# Nanobody variants against ribosome maturation factor RimP

Target, RimP from Culicoidibacter larvae (possibly a single domain of it): MFVHEFIDSKHSEIEAIVKQQGAKLYEVSYVREAGNNILRVVVDTEKGIDLDTCVNISDALSVLLDEENTTDDEYFLDVCSPGAEKPLLDIDDVKAAIGNYIAFEFLVPTNGLDEIQGDLEAVNDDVLQVKYNQKGRFKTINVPYNEIKSIRLAVKF

Starting nanobody (VHH): QVQLVESGGGLVQPGGSLRLSCAASGFIFSNYAIGWYRQAPGKQRELVARFSIGRGLMYADSVKGRFTISGDNAKNTVYLQMNSLKPEDTAVYYCNAAPDGYYADPSEYDYWGQGTQVTVSS

Predicted complex (target, then binder):
Amino acid sequence: MFVHEFIDSKHSEIEAIVKQQGAKLYEVSYVREAGNNILRVVVDTEKGIDLDTCVNISDALSVLLDEENTTDDEYFLDVCSPGAEKPLLDIDDVKAAIGNYIAFEFLVPTNGLDEIQGDLEAVNDDVLQVKYNQKGRFKTINVPYNEIKSIRLAVKF
Amino acid sequence: QVQLVESGGGLVQPGGSLRLSCAASGFIFSNYAIGWYRQAPGKQRELVARFSIGRGLMYADSVKGRFTISGDNAKNTVYLQMNSLKPEDTAVYYCNAAPDGYYADPSEYDYWGQGTQVTVSS
């Protein structure tokens, strides 16, 4: 099968492999960068990823890729961290991000806003307290997690 | 300045194993992305494996599951364990170090070793 078909059909197996190695799966993608085809598996742990974890995940993914007879043009298997704009995939990720600058999108636009970027100050009963700057004024919003479409770490400029 | 010296190449039968070493002087692993590249006769140099602390580990699909990169910070040495070797793995293998290198074009790397020959034949 082609790499993009492997990603679609084997997502659950990929996630299980990552979890077995003590990491969380953030993204699986097949992209073209700097003239290279890259199968990218974005993972992280509480302490950050290390070489041994990457090797173990890569070895297990290689077995799965071989079992499915995955074929394509030449590509790279890349097991890497999310970087500075890490997606926060569940409430535990959000709780771990307290004290950080974040960006989130509303599930339904609220008060004319699609997105807020600000400092995540607290999470109480799955309600996020976010301090943000609106046209030079700091404001605080309390937003239930279930009203958030997506949330990630962000870079404050 | 960074200097890289590869060793461990040689002649091996198909299915065999070799372990390449890249001894480095003048750098700290946390400041560099370390990669192994290879060049077969008449072919372009290609990335085999690369690791950067905090960024990740990349393998070419042709070597995934057979080659393993590792490091020993105390010895400033990076290794490439090469298992289940095939005739198509025959090449000169180069160690490379680049500051802040991440998925970069190989032509942008700052430091290269002189290479070590790996020959896989019966």
């Amino acid at each position: 099968m082609f790499v993009h078909e492997f990603i679609d059909s084997k997502h659950s197996e990929i996630e299980a492999i990552v979890k077995q190695q003590g990491a969380k799966l953030y993204e699986v993608s097949y992209v073209r960068e700097a003239g290279n085809n890259i199968l990218r598996v974005v993972v992280d742990t509480e302490k950050g990823i290390d070489l041994d974890t990457c090797v173990n995940i890569s070895d297990a993914l290689s077995v799965l890729l071989d079992e499915e007879n995955t074929t394509d043009d030449e590509y790279f298997l890349d097991v890497c961290s999310p970087g500075a704009e890490k997606p926060l995939l569940d409430i535990d990720d959000v709780k771990a991000a307290i004290g950080n600058y974040i960006a989130f999108e509303f599930l339904v636009p609220t008060n004319g806003l699609d997105e807020i970027q600000g400092d995540l100050e607290a999470v109480n009963d799955d309600v996020l307290q976010v301090k943000y700057n609106q046209k030079g004024r700091f404001k605080t919003i309390n937003v239930p997690y279930n009203e958030i479409k997506s949330i990630r770490l962000a870079v404050k400029f | 300045q960074v200097q890289l010296v590869e060793s461990g190449g040689g002649l091996v039968q198909p299915g065999g194993s070799l372990r390449l070493s890249c001894a480095a002087s003048g750098f700290i692993f946390s400041n560099y992305a370390i990669g192994w590249y290879r060049q077969a006769p008449g072919k372009q140099r290609e990335l085999v494996a690369r690791f950067s602390i905090g960024r990740g580990l990349m393998y070419a699909d042709s070597v995934k599951g057979r080659f393993t990169i590792s490091g020993d910070n105390a010895k400033n040495t990076v290794y490439l364990q090469m298992n289940s070797l095939k005739p198509e793995d025959t090449a000169v293998y180069y160690c490379n170090a680049a500051p802040d290198g991440y998925y970069a074009d190989p032509s942008e790397y700052d430091y290269w070793g002189q290479g070590t020959q790996v020959t896989v034949s019966s």

Numbering is sequential along each chain and follows no antibody scheme. The site centres on the target strand from F76 to C80, its flanking loops, and a helical face running from L51 to D66.

In the starting design, the binder's CDR2 and adjoining framework lie along that strand: binder R55, L57, Y59 and D61 make backbone-to-backbone hydrogen bonds with target S81, V79, L77 and Y75, respectively. Binder L47, M58 and A60 gather around target F76. Binder F51, L57, Y59 and T68 rest against the helical face, where binder K64 forms a salt bridge with target D66.

All structures and binding changes here are computational predictions, not experimental observations. Each variant is built on and compared with the incumbent, the best design so far, and all mutations are in the binder.

## 1. Y103→K

With Y103→K, computed binding goes down sharply, and the starting design remains the incumbent. This CDR3 tyrosine has no stable contact with the target, yet the lysine variant cannot be placed reliably at all. The mutation trades an aromatic ring for a flexible, charged chain, but the contacts do not explain the loss.

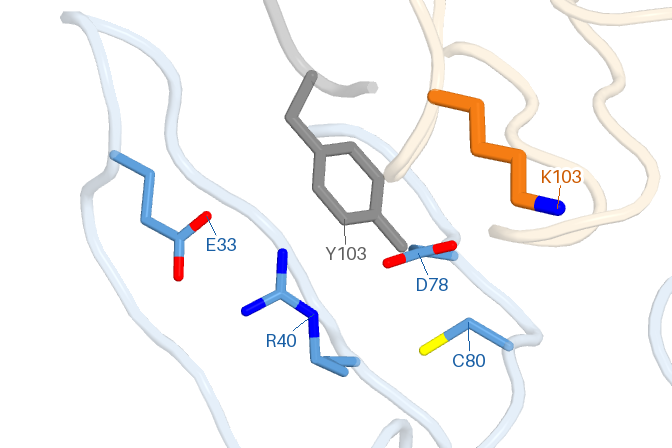
Y103→K laid onto the earlier pose, with the old side chain in gray, the new one in orange, and target E33, R40, D78 and C80 in blue. These views use one predicted model apiece and draw its polar contacts as dashes; the text counts only contacts that most of the models share.

## 2. L57→V/M58→K/Y59→I

The CDR2 mutations L57→V/M58→K/Y59→I send computed binding far down and are dropped. In the incumbent, binder L57 sits against target L51, C54 and V55, binder M58 against target F76 and D78, and binder Y59 against target S58. The variant has no dependable pose. Valine shortens a hydrophobic side chain and lysine brings charge beside an aromatic ring. Either could disturb the packing, but no mutation is tested alone.

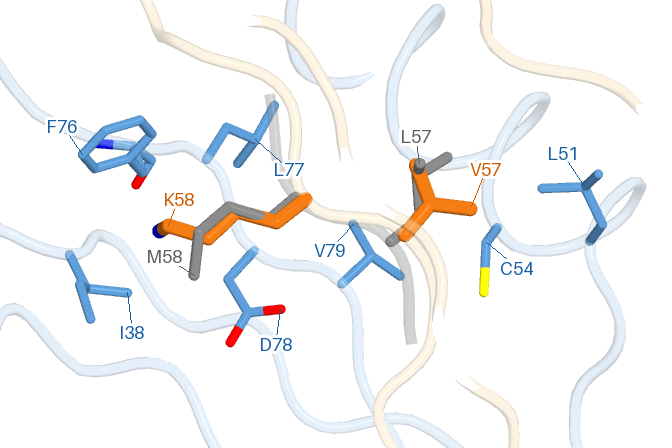
L57→V and M58→K on the earlier pose, among target residues including L51, C54, F76 and D78.

## 3. Y102→F

Y102→F makes computed binding go up, and this variant becomes the incumbent. The mutation removes a hydroxyl from a CDR3 ring. Neither tyrosine nor phenylalanine touches the target consistently here, so direct contacts do not account for the gain.

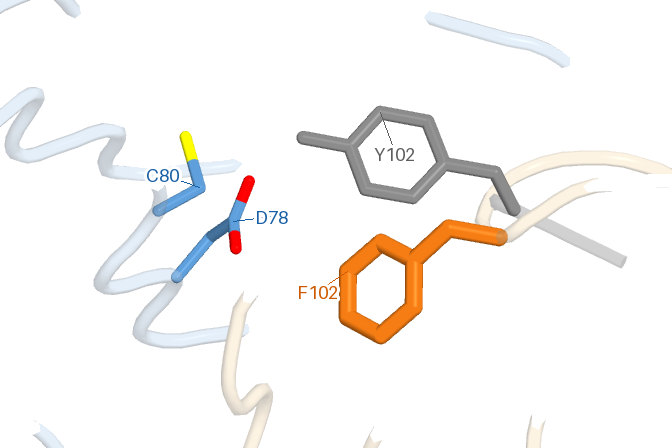
Y102→F with target D78 and C80.

## 4. I28→T/F102→Y/Y103→F

For I28→T/F102→Y/Y103→F, computed binding goes up, and all three mutations carry forward. Position 28, in CDR1, has no lasting target contact before or after, but both CDR3 positions now join the interface. The restored Y102 leans on target D78 and hydrogen-bonds to it, while F103 settles against target N36, I38 and F76.

Elsewhere, binder M58 gains contact with target I38, and binder R55 comes close to target R40, a potentially repulsive pairing. A larger hydrophobic cluster around target I38 and F76 plausibly helps, although the credit cannot be divided among the mutations.

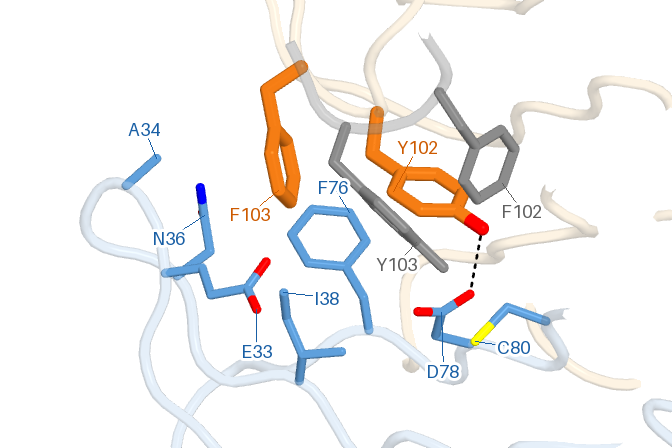
Y103→F and F102→Y, with the old binder laid onto the new pose, beside target N36, I38, F76 and D78.

## 5. Y59→F

Y59→F leaves computed binding about the same, so variant 4 stays the incumbent. Phenylalanine keeps both the contact with target S58 and the backbone bond to target L77, suggesting that the hydroxyl is dispensable. Nearby, binder I69 replaces binder L57 against target L51, binder M58 loses target I38, and binder Y102 loses its hydrogen bond to target D78, with little net effect.

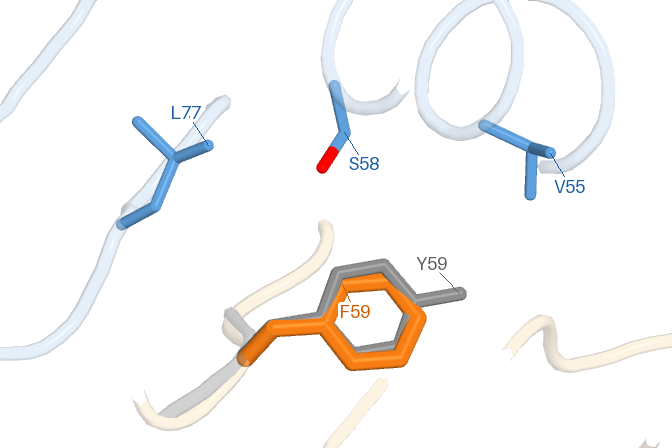
Y59→F with target V55, S58 and L77.

## 6. G54→N/R55→P/F103→R

After G54→N/R55→P/F103→R, computed binding goes down steeply, and the incumbent stands. Binder G54 and R55 originally hydrogen-bond through their backbones to target S81, and binder F103 covers target N36, I38 and F76. No trustworthy pose emerges for the variant.

Each mutation could contribute. Replacing glycine restricts the CDR2 backbone, proline removes a backbone NH, and arginine puts charge on a largely hydrophobic patch.

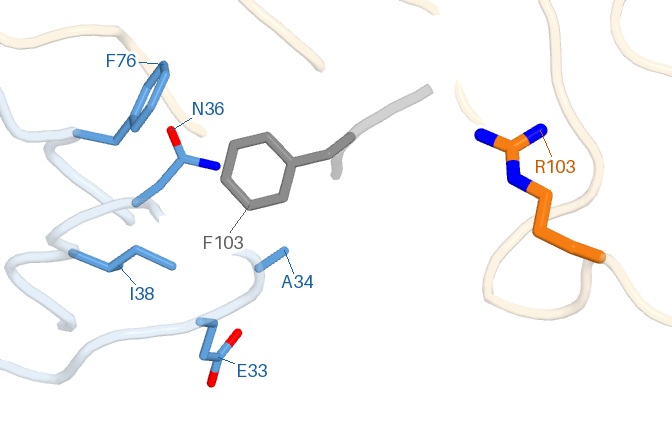
F103→R on the earlier pose, with target E33, A34, N36, I38 and F76.

## 7. F51→Q/Y59→D/Y102→L

F51→Q/Y59→D/Y102→L takes computed binding a long way down and is not kept. It removes the aromatic rings of binder F51 from target D50 and L51, of binder Y59 from target S58, and of binder Y102 from target D78. The new binding geometry is uncertain. Lost packing is a likely cause, and aspartate may be unwelcome near the acidic target helix, but these effects cannot be separated.

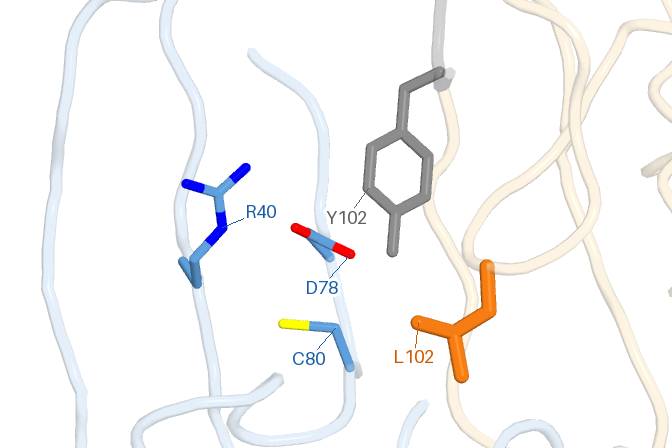
Y102→L on the earlier pose, with target R40, D78 and C80.

## 8. L57→I/M58→V/F103→W

With L57→I/M58→V/F103→W, computed binding goes down heavily, leaving variant 4 in place. In the incumbent, binder L57 fits against the target helix, while binder M58 and F103 share target I38 and F76. All the replacements are hydrophobic, yet the variant finds no convincing pose. Shape may therefore matter: isoleucine and valine branch next to the backbone, valine lacks methionine's reach, and tryptophan needs more room. Which mutation is responsible remains open.

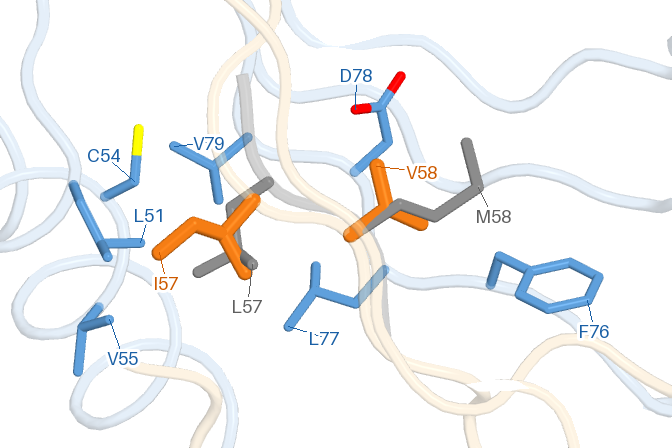
L57→I and M58→V on the earlier pose, near target L51, C54, V55, F76 and D78.

## 9. I53→M/Y59→V/Y102→F

With I53→M/Y59→V/Y102→F, computed binding goes up, giving a new incumbent. In CDR2, M53 just grazes target I49, where isoleucine has no regular contact. Binder V59 gives up the contact with target S58 but keeps the backbone bond to target L77. Binder F102 no longer engages target D78, and binder L57 loses target L51.

These changes are mostly losses and do not explain the gain. Valine's preference for strand conformations might help the backbone pairing, but its effect is not isolated.

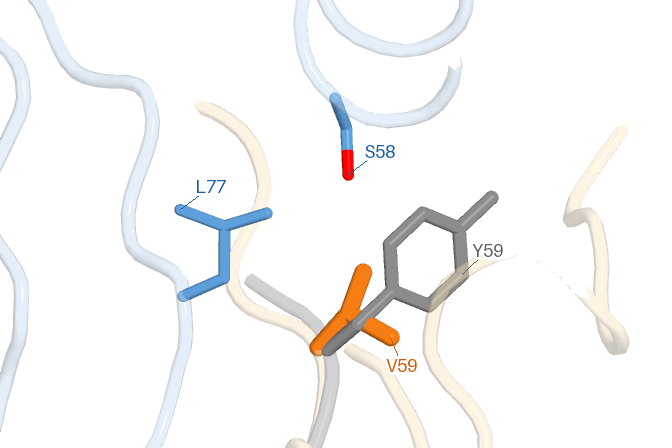
Y59→V, with the old binder laid onto the new pose, beside target S58 and L77.

## 10. S52→T/G56→V/Y109→R

S52→T/G56→V/Y109→R drives computed binding sharply down, and variant 9 remains the incumbent. Binder S52 in CDR2 and Y109 in CDR3 have no persistent target contacts, while binder G56 lightly brushes target C54, V79 and C80. Valine could crowd that spot or strain a backbone shape that glycine permits. With three mutations and no reliable pose, this is only a possibility.

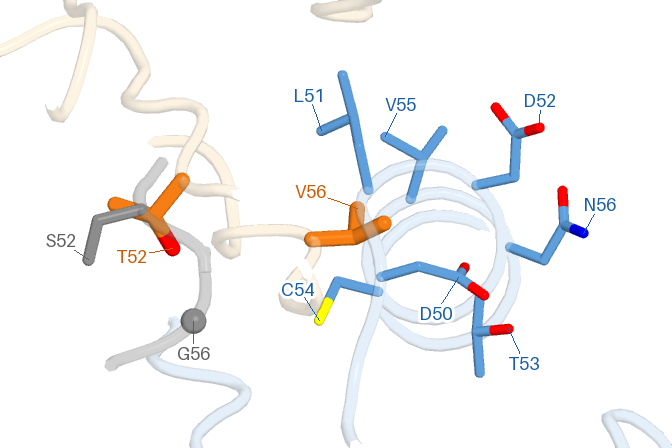
G56→V and S52→T on the earlier pose, with the target stretch from D50 to N56.

## 11. M58→W

On mutating M58→W alone, computed binding goes down by a wide margin, so methionine stays. Its slender, flexible side chain lies against target I38, F76 and D78, whereas the tryptophan variant has no well-defined pose. The rigid double ring probably does not fit. A need for a long, adaptable, uncharged side chain would also agree with the losses in the variants containing lysine or valine here.

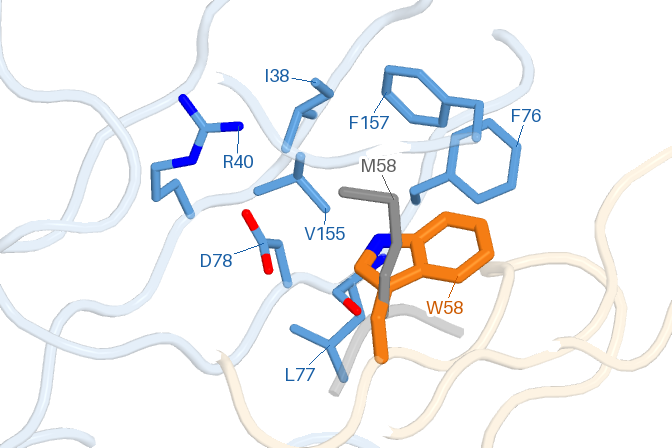
M58→W on the earlier pose, among target residues including I38, R40, F76 and D78.

## 12. S30→F/V59→Y/G101→P

S30→F/V59→Y/G101→P brings computed binding far down and is set aside. Binder Y59 regains contact with target S58 and retains the backbone bond to target L77. Binder positions 30 in CDR1 and 101 in CDR3 make no sustained contact in either design, so the contacts leave the drop unexplained. Since earlier incumbents carry Y59, a proline-constrained CDR3 or the bulkier CDR1 residue is a plausible suspect.

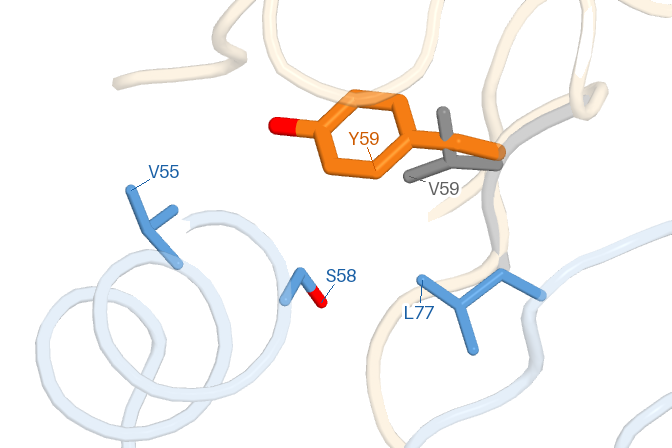
V59→Y with target V55, S58 and L77.

## 13. R55→H

With R55→H, computed binding is essentially unchanged, and the incumbent keeps arginine. Histidine makes the same backbone-to-backbone hydrogen bond with target S81. This suggests that the main chain at this CDR2 position matters more than arginine's length or charge.

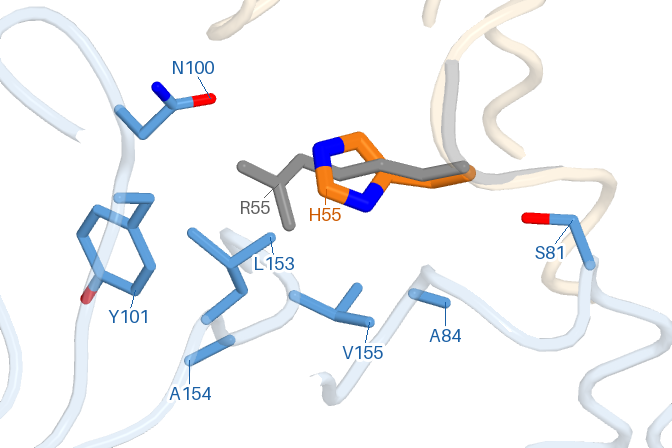
R55→H with target residues including S81, A84, N100 and L153.

## 14. R55→P

R55→P makes computed binding go down and is not adopted. The backbone bond to target S81 disappears, leaving only glancing contact with the target from D78 to S81. Unlike arginine and histidine, proline has no backbone NH and tightly restricts the main chain, which probably explains the difference. It may also account for part of the loss in variant 6.

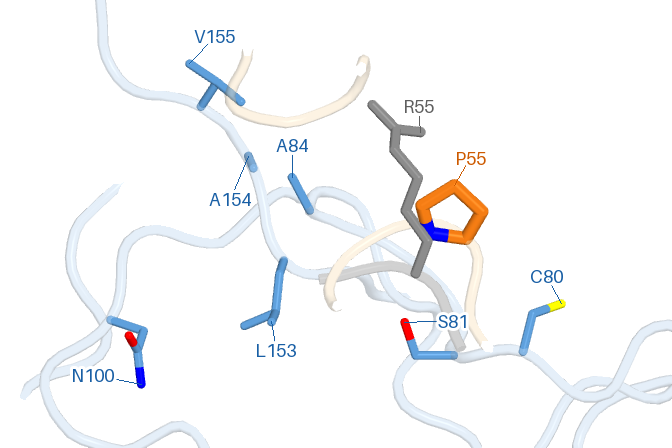
R55→P with target residues including C80, S81, A84 and N100.

## 15. D110→E

After D110→E, computed binding stays about level, and the incumbent is retained. The mutation lengthens a CDR3 side chain while preserving its negative charge, and neither residue holds a contact with the target.

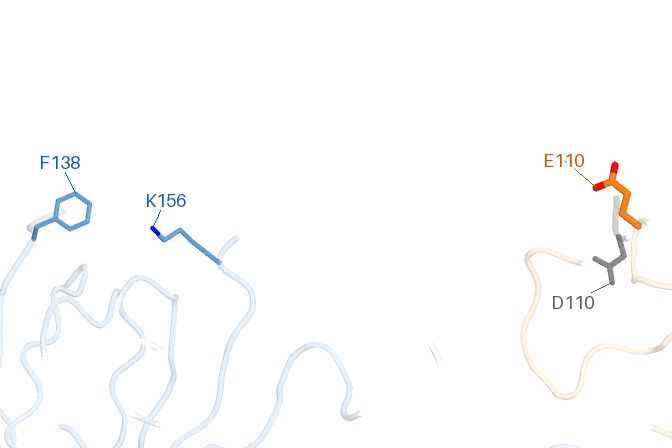
D110→E with target F138 and K156.

## The final design

The best design overall is variant 9: QVQLVESGGGLVQPGGSLRLSCAASGFTFSNYAIGWYRQAPGKQRELVARFSMGRGLMVADSVKGRFTISGDNAKNTVYLQMNSLKPEDTAVYYCNAAPDGFFADPSEYDYWGQGTQVTVSS

It differs from the start by I28→T/I53→M/Y59→V/Y102→F/Y103→F. Its computed binding is far above that of the starting design, and its interface is predicted with confidence. The original backbone pairing persists. Added contacts include binder F51 with target D50, binder M58 with target I38, binder I69 with target L51, and a hydrogen bond between the backbone of binder G65 and target S62.

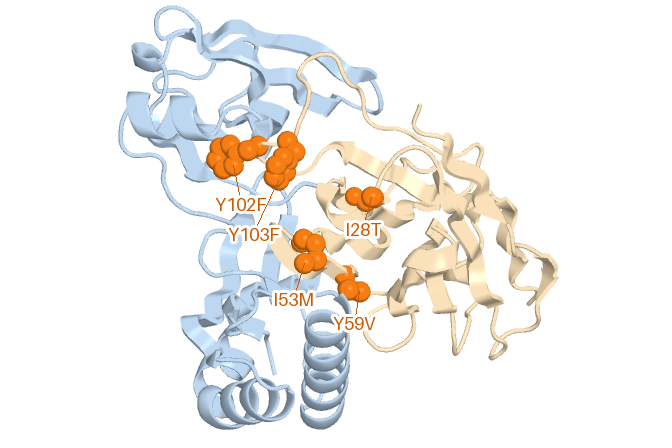
The whole final complex, with the target in pale blue, the binder in pale orange, and side chains that differ from the start as orange spheres.

## What this target wants from a binder

The predictions favor a binder whose backbone at positions 55, 57, 59 and 61 pairs with the target between Y75 and S81. Some side chains along this stretch can vary: arginine or histidine serves at binder position 55, and tyrosine, phenylalanine or valine at 59.

Around that pairing, they favor well-fitted hydrophobic side chains. Binder F51 and L57 meet the target helix, and a flexible methionine at binder position 58 lies against target I38 and F76. Framework residues L47, A60, T68 and I69 add packing, and binder K64 supplies a positive charge for target D66, although no variant tests these. In CDR3, the best design has phenylalanine at 102 and 103, even though neither is among its steady contacts.

The clearest things to avoid, each predicted to weaken binding on its own, are proline at binder position 55, tryptophan at 58 and lysine at 103. Replacing binder F51, G54 or G56, or placing a β-branched residue at 57 or aspartate at 59, also looks risky, but that evidence comes only from combined mutations.